# Point mutations in a minibinder against the methyltransferase RlmB

The target, 23S rRNA (guanosine-2'-O-)-methyltransferase RlmB from Flavobacteriia, as modelled: MLTAHTIKILQSLDKKKFRQKYNLFLVEGNKIISELPQSNFKVKEIFSTDPQKLDRTNIPVIGITENELKKISFLKTPKDSVAVCYLPKEARNDDKDVQLVLDGLQDPGNLGTIIRLADWFGIEQIICSEDTVDVYNPKVIQATMGSFTRVNVVYTNLVDYLSKTENINVGTDMEGENIYTFERPEKINLILGNEGNGMRPETEKLLQKCITIPRFGKSQSTESLNVSMAAGIILGQLFSRCK

The starting design, a 71-residue minibinder: MTTLEQMREYAKLIGEPFLNFLIELLLDLVEDKAGGNFDPDDLSTDAGKYFESFAEEILKNFKVQLKLKNQ

This is the structural model for those sequences.
Amino acid sequence: MLTAHTIKILQSLDKKKFRQKYNLFLVEGNKIISELPQSNFKVKEIFSTDPQKLDRTNIPVIGITENELKKISFLKTPKDSVAVCYLPKEARNDDKDVQLVLDGLQDPGNLGTIIRLADWFGIEQIICSEDTVDVYNPKVIQATMGSFTRVNVVYTNLVDYLSKTENINVGTDMEGENIYTFERPEKINLILGNEGNGMRPETEKLLQKCITIPRFGKSQSTESLNVSMAAGIILGQLFSRCK
Amino acid sequence: MTTLEQMREYAKLIGEPFLNFLIELLLDLVEDKAGGNFDPDDLSTDAGKYFESFAEEILKNFKVQLKLKNQ
């Protein structure tokens, strides 16, 4: 049964402070929820307007009305179910050969897209500055389309991390080496900056190399290339294979 | 023919699943910018212009990447 107390707790989970206070985050929609049993995330409970569609989980499913779903959903158009998950005990793994590094990324859609790209290429770890948007933000979780279950996203002091890593720190910038002539190091941190301001000066000082996408098209827009789309183009090139 | 149609036709021709994935990612981002009101048949809107600017860069870069992959 969905109590008024539980509703207030769940409604607060759009804010990082309350996710940390309650040690919880939300996942919405049966498609994404169905990926949780194969993951290391622990699910506290699921609220669903149609519990039978989730019978294959070993997780308690509580039937609710559509009006109750609207009270706890962060979506403009609620889907079907809300899973309440425990925040994992975050630990940074040892460096992987290919990692993404995010310096001050703010947009939930961009983070979700970058996590989907990492998942596509089997990139297992993303290192974020502490002010990068929280991965457990409901908008981020939804934007990952489930990929968050396979990609370890960790938050740390980037200056400290980048100064000690054995991976080659490669930034992205308008004045970098053309990606199509760039030879990928075996151990690489690909660093992506803030949507508006780009990479911070203190991060730039720790780069060994910088790469850029050459511009081929004409644009009538004043907007720069979206950082997540730039990441897609760059990763497509870096993962191309000799045949 | 729209840029989206060109991208989908090219993806179909070459059989590269990553290009299809990039198309999906771009569409999701544009839908987010448009608040769910994106119409791929009306590219005169701000959302349509946003889509067009990235689609052109994606398509051209992907063609270069495929040429280099085949060397």

All effects on binding described here, like the structures themselves, are computed predictions and not laboratory measurements.

The binder meets the target with its second and third helices. Helix 2 lies across a helical surface that includes target Thr113, Arg116, Leu117, Trp120, Phe121, Met229, Gly232 and Gly236. Helix 3 reaches target Ile233 and Gln237 and the loops bearing Tyr180, Arg215, Phe216, Leu225 and Asn226. Each design is compared with the working design, the best so far, which is initially the starting sequence.

## 1. Leu68→Thr

Leu68→Thr, near the end of helix 3, is predicted to be harmful. Leucine rests against target Tyr180, whereas the shorter, β-branched threonine finds no lasting partner. The binder also shifts: among other changes, its Phe54 and Ile58 reach target Met229, while its Glu57 loses a salt bridge to target Arg215. The cost may lie in this wider rearrangement. Leu68 stays.

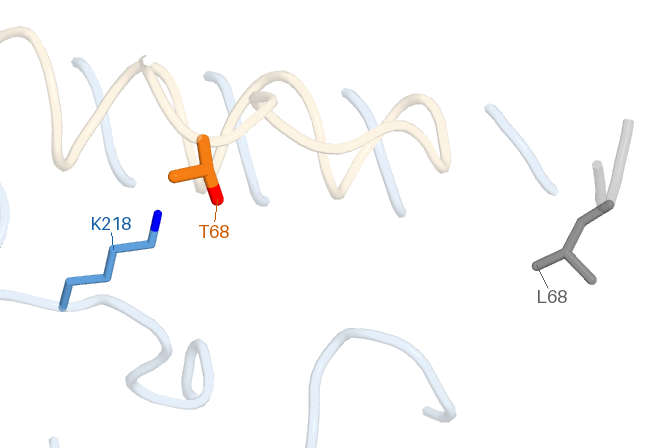
Leu68→Thr near target Lys218, with the old binder laid onto the new pose, the old side chain in gray, the new one in orange and the target residue in blue. These views use one predicted model apiece and draw its polar contacts as dashes; only those that persist from model to model count as bonds in the text.

## 2. Leu25→Phe

Leu25→Phe is predicted to be very harmful and is dropped. From helix 2, leucine fits among target Thr113, Arg116, Leu117 and Met229. With phenylalanine, the binder can no longer be placed reliably, so its new contacts are unknown. The rigid ring is probably too large for a space that accommodates leucine.

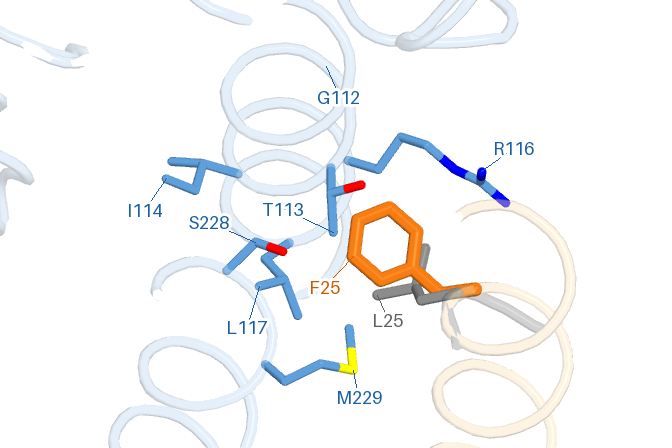
Leu25→Phe, with the variant laid onto the earlier pose, among target Thr113, Arg116, Leu117 and Met229.

## 3. Leu68→Asn

The prediction for Leu68→Asn is that it is harmless, though no improvement, so leucine is retained. Asparagine only grazes target Tyr180, against which leucine packs. That contact therefore seems dispensable, and its loss alone is unlikely to explain the penalty for threonine in design 1.

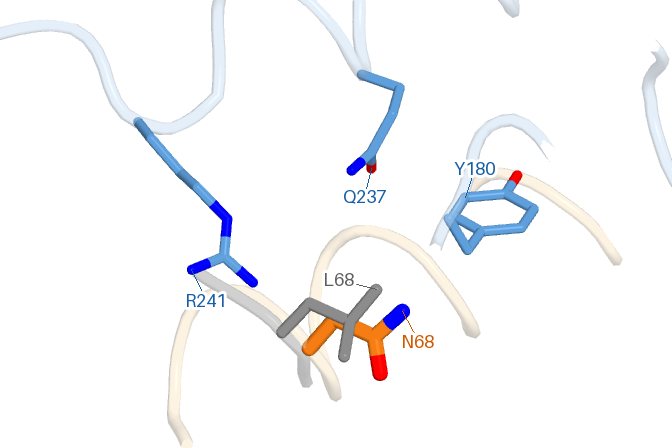
Leu68→Asn beside target Tyr180, Gln237 and Arg241.

## 4. Leu29→Gly

In helix 2, Leu29→Gly is predicted to be severely harmful. Leucine touches target Gly109 and Met229, and without it no dependable binding arrangement emerges. Glycine both removes the packing side chain and tends to destabilize helices, and either effect could be responsible. The working design is unchanged.

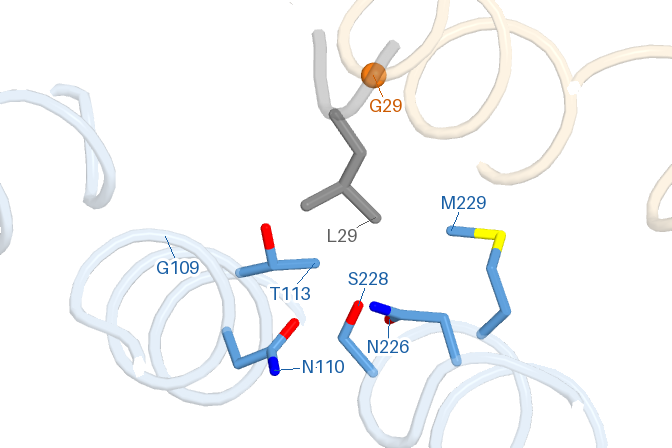
Leu29→Gly with target Gly109, Thr113, Asn226 and Met229.

## 5. Phe18→Trp

Phe18→Trp is predicted to be very helpful and enters the working design. Phenylalanine at this helix 2 position contacts target Leu117, Trp120, Phe121, Gly232 and Gly236, of which tryptophan keeps only Phe121 and Gly236. Elsewhere, binder Ile58 gains target Met229 and binder Gln65 gains a hydrogen bond to target Gln237, while binder Asn61 loses some loop contacts. Binder Asp32 also no longer lies close to the like charge of target Asp107.

The broad indole may better cover the surface left open by target Gly236, which has no side chain, but the local contacts alone do not explain so large a gain.

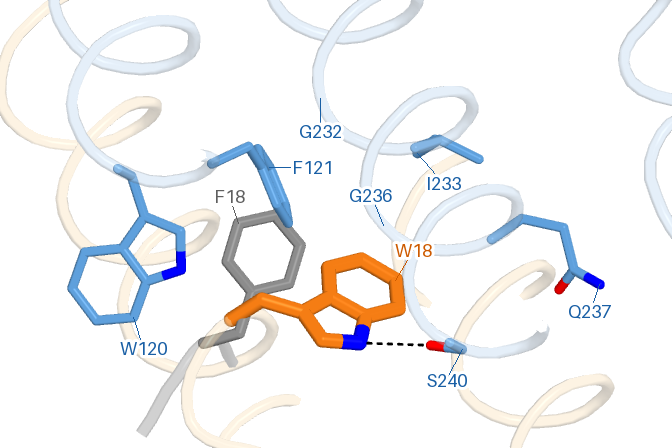
Phe18→Trp amid target Trp120, Phe121, Gly232 and Gly236.

## 6. Phe54→Gln

A helpful effect is predicted for Phe54→Gln in helix 3, and it is carried forward with Trp18. Glutamine preserves the packing of phenylalanine against target Leu225 and Asn226, and adds hydrogen bonds to the backbone of target Ser224 and Asn226. An amide plausibly suits this loop because it can pair with exposed peptide groups, as a phenyl ring cannot. Binder Leu29 and Tyr50 also engage target Asn226, and binder Trp18 now touches target Trp120.

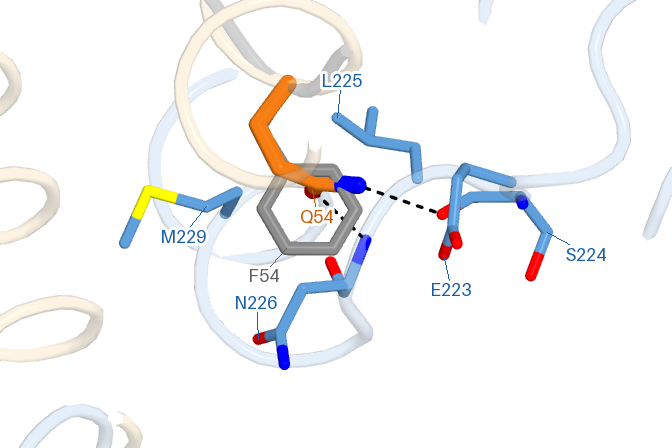
Phe54→Gln alongside target Ser224, Leu225 and Asn226.

## 7. Phe21→Arg

Phe21→Arg is predicted to be harmless but is not adopted. On helix 2, phenylalanine lies against target Arg116, Leu117 and Trp120. Arginine keeps only the Trp120 packing and brings a positive charge near target Arg116. The position may be exposed enough for water to soften the repulsion.

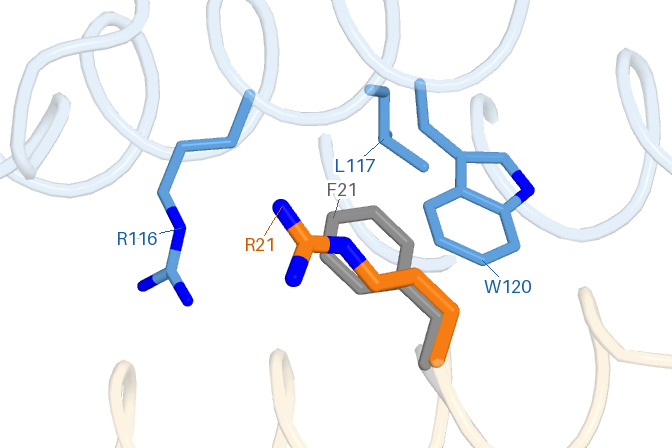
Phe21→Arg with target Arg116, Leu117 and Trp120.

## 8. Leu29→His

Leu29→His is expected to be harmless, and leucine remains. Histidine holds on to target Asn226 and Met229 but not Gly109. Elsewhere, the salt bridge from binder Lys33 to target Asp107 gives way to one from binder Glu57 to target Arg215. Together with the glycine result, this suggests that position 29 needs some bulk but need not be strictly hydrophobic.

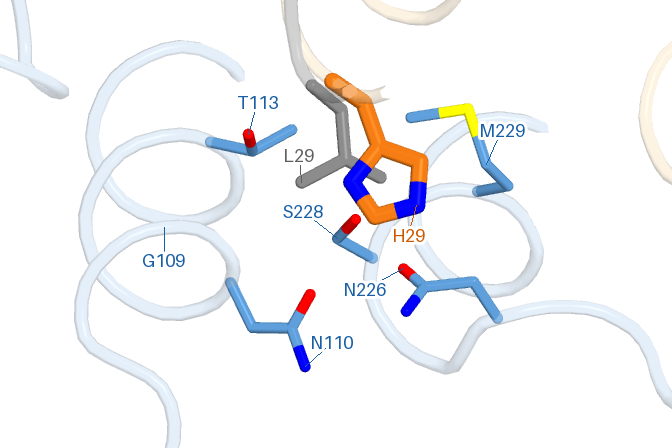
Leu29→His near target Gly109, Asn226 and Met229.

## 9. Phe21→Leu

Neither help nor harm is predicted from Phe21→Leu, which is set aside. The smaller leucine still reaches target Trp120 but loses Arg116 and Leu117, while binder Leu22 picks up target Ile233. An aromatic ring appears unnecessary here.

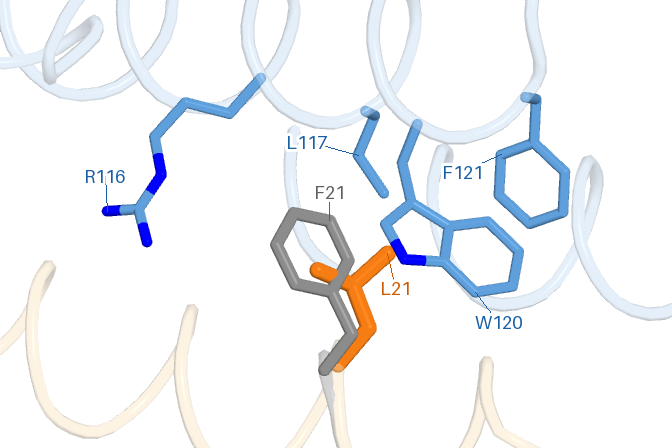
Phe21→Leu beside target Arg116, Leu117, Trp120 and Phe121.

## 10. Val64→Met

Val64→Met, in helix 3, is predicted to be harmless. Valine touches target Tyr180, and the longer methionine extends to target Phe216 as well. Binder Leu68 also regains target Tyr180. The added packing brings no clear benefit, perhaps because it requires ordering a flexible side chain, and valine is kept.

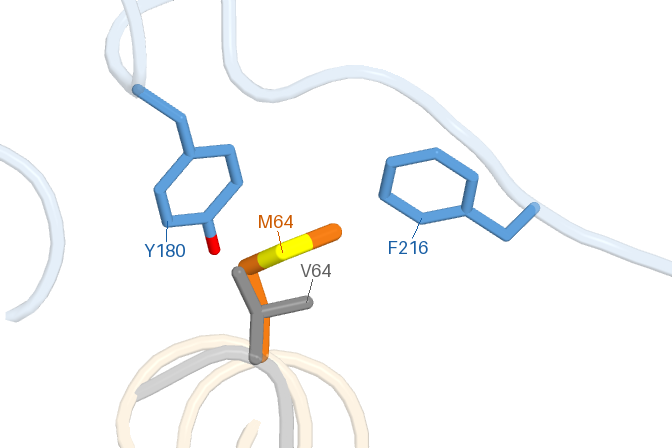
Val64→Met with target Tyr180 and Phe216.

## 11. Phe21→Val

The modelled effect of Phe21→Val is neutral, so the working design stands. Like arginine and leucine, valine retains packing with target Trp120 and gives up that with Arg116 and Leu117. Since such different side chains fare alike, touching Trp120 may be all that is needed here.

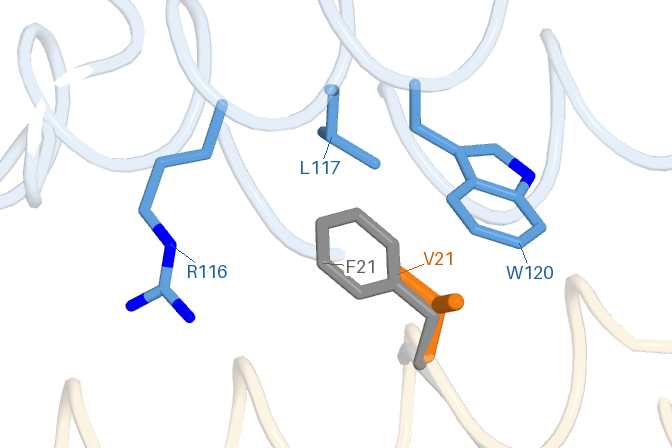
Phe21→Val next to target Arg116, Leu117 and Trp120.

## 12. Asn61→His

Asn61→His is predicted to be harmless, without advantage. In helix 3, asparagine hydrogen-bonds to target Tyr180 and touches target Ile233. Histidine does the same, adds packing against target Tyr180, Ile213, Pro214 and Phe216, and hydrogen-bonds to the Pro214 backbone. The contacts do not explain why this richer network yields no gain. Asparagine stays.

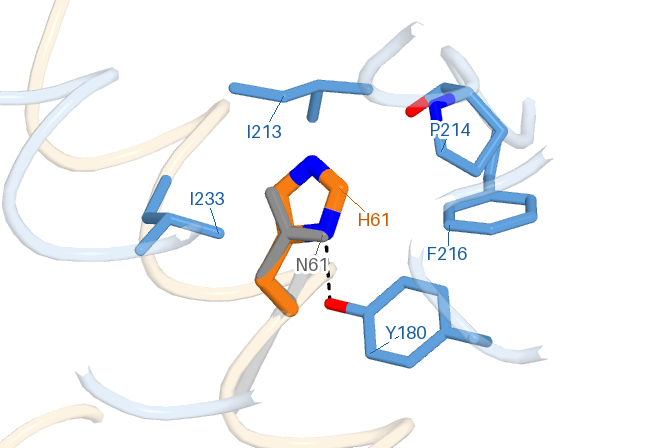
Asn61→His among target Tyr180, Ile213, Pro214, Phe216 and Ile233.

## 13. Trp18→Lys

Trp18→Lys is predicted to be harmful and is discarded. In the working design, tryptophan covers target Trp120, Phe121 and Gly236. Lysine packs only against Phe121, although it hydrogen-bonds to the Gly236 backbone. Binder Gln65 also loses its hydrogen bond to target Gln237. A slender, charged chain seems a poor substitute for a broad ring on this largely nonpolar patch.

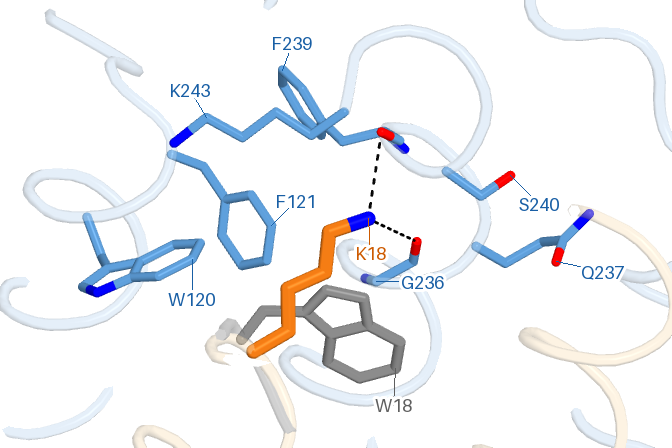
Trp18→Lys with target Trp120, Phe121, Gly236 and Ser240.

## 14. Trp18→Asn

For Trp18→Asn, the predicted effect is also harmful. Asparagine touches target Phe121 and hydrogen-bonds to target Trp120, but lacks the indole's packing against Trp120 and Gly236. The changes elsewhere match those with lysine. Again a polar contact apparently fails to repay the lost surface, and Trp18 is retained.

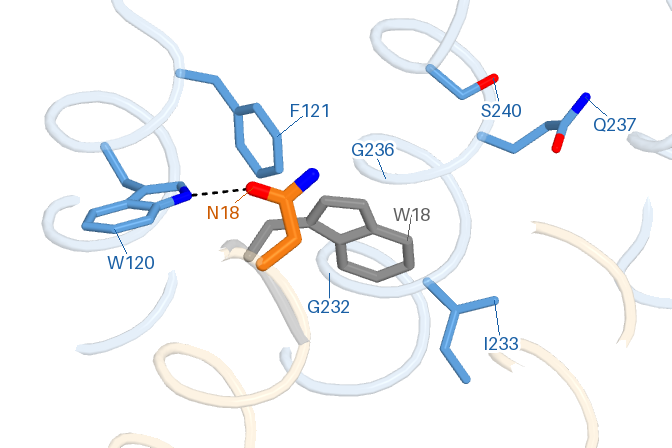
Trp18→Asn near target Trp120, Phe121 and Gly236.

## 15. Asn61→Thr

Asn61→Thr is computed to be harmless and is not carried forward. Threonine keeps the contact with target Ile233 but loses the hydrogen bond to target Tyr180, while binder Trp18 gains one to target Ser240. The bond to Tyr180 thus seems either minor or readily compensated.

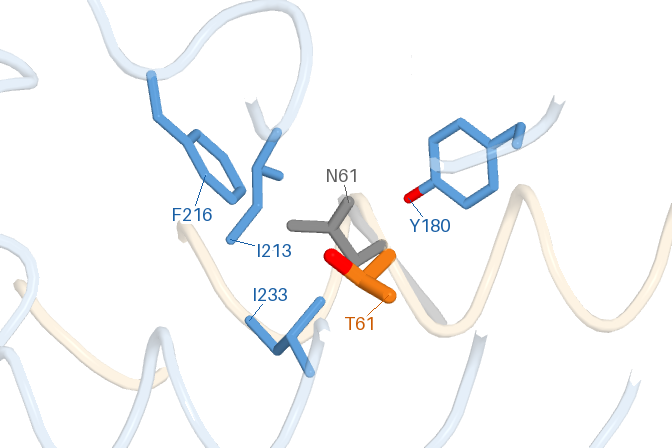
Asn61→Thr beside target Tyr180, Phe216 and Ile233.

## 16. Gln54→Gly

Gln54→Gly is predicted to be very harmful, so glutamine stays. Glycine makes no persistent contact, forfeiting the hydrogen bonds to the backbone of target Ser224 and Asn226 and the packing against Leu225 and Asn226. Binder Leu22 and Leu29 also lose target Met229. Glutamine may therefore help seat both helices, although glycine could also weaken helix 3 itself.

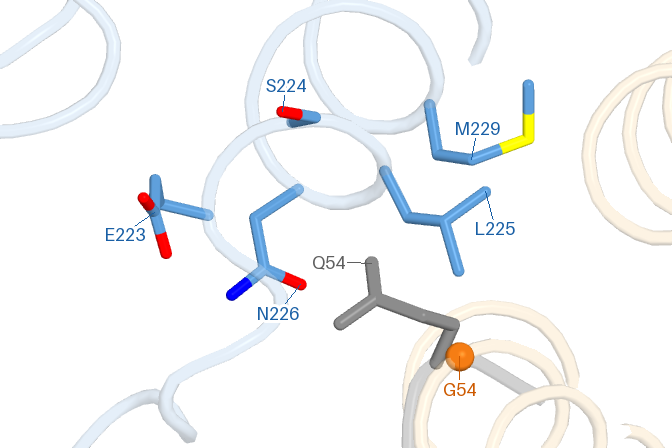
Gln54→Gly with target Ser224, Leu225, Asn226 and Met229.

## 17. Ser53→Ile

In helix 3, Ser53→Ile is predicted to be harmless. Both residues lie against target Glu223, and binder Glu57 gains a contact with target Leu225. A larger hydrophobic group presumably has little to offer a charged loop residue, and serine is kept.

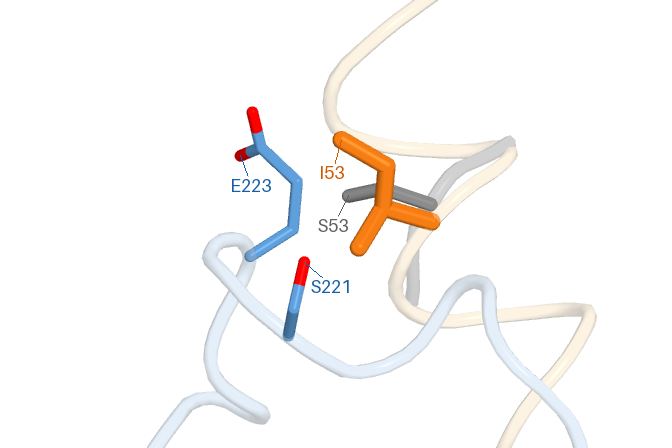
Ser53→Ile near target Ser221 and Glu223.

## The final design and the target's preferences

Design 6, Phe18→Trp + Phe54→Gln relative to the start, is the best overall. It is predicted to bind far better than the starting design, and its interface is modelled with confidence.

Its sequence: MTTLEQMREYAKLIGEPWLNFLIELLLDLVEDKAGGNFDPDDLSTDAGKYFESQAEEILKNFKVQLKLKNQ

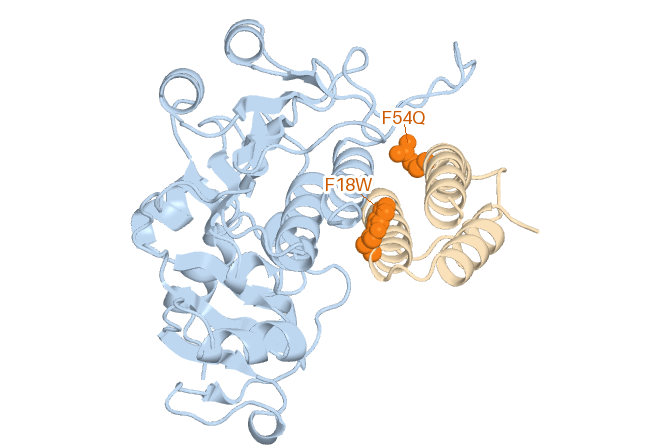
The whole final complex, with the target in pale blue, the binder in pale orange and the changed side chains, Trp18 and Gln54, as orange spheres.

The predictions favor an interface carried by binder positions 18, 25, 29 and 54. At 18 they favor tryptophan, lying on target Trp120, Phe121 and Gly236, over phenylalanine, lysine or asparagine. At 54 they favor glutamine, which both packs against the target's Ser224–Asn226 loop and hydrogen-bonds to its backbone. Leucine suits position 25, beside target Thr113, Arg116 and Leu117, while position 29 accepts leucine or histidine, each long enough to reach target Asn226 and Met229.

Binder positions 21, 53, 61 and 64 tolerate every substitution tried, and extra contacts at 61 and 64 bring no predicted gain. The predictions argue most strongly against phenylalanine at 25 and glycine at 29 or 54, and also against lysine or asparagine at 18 and threonine at 68.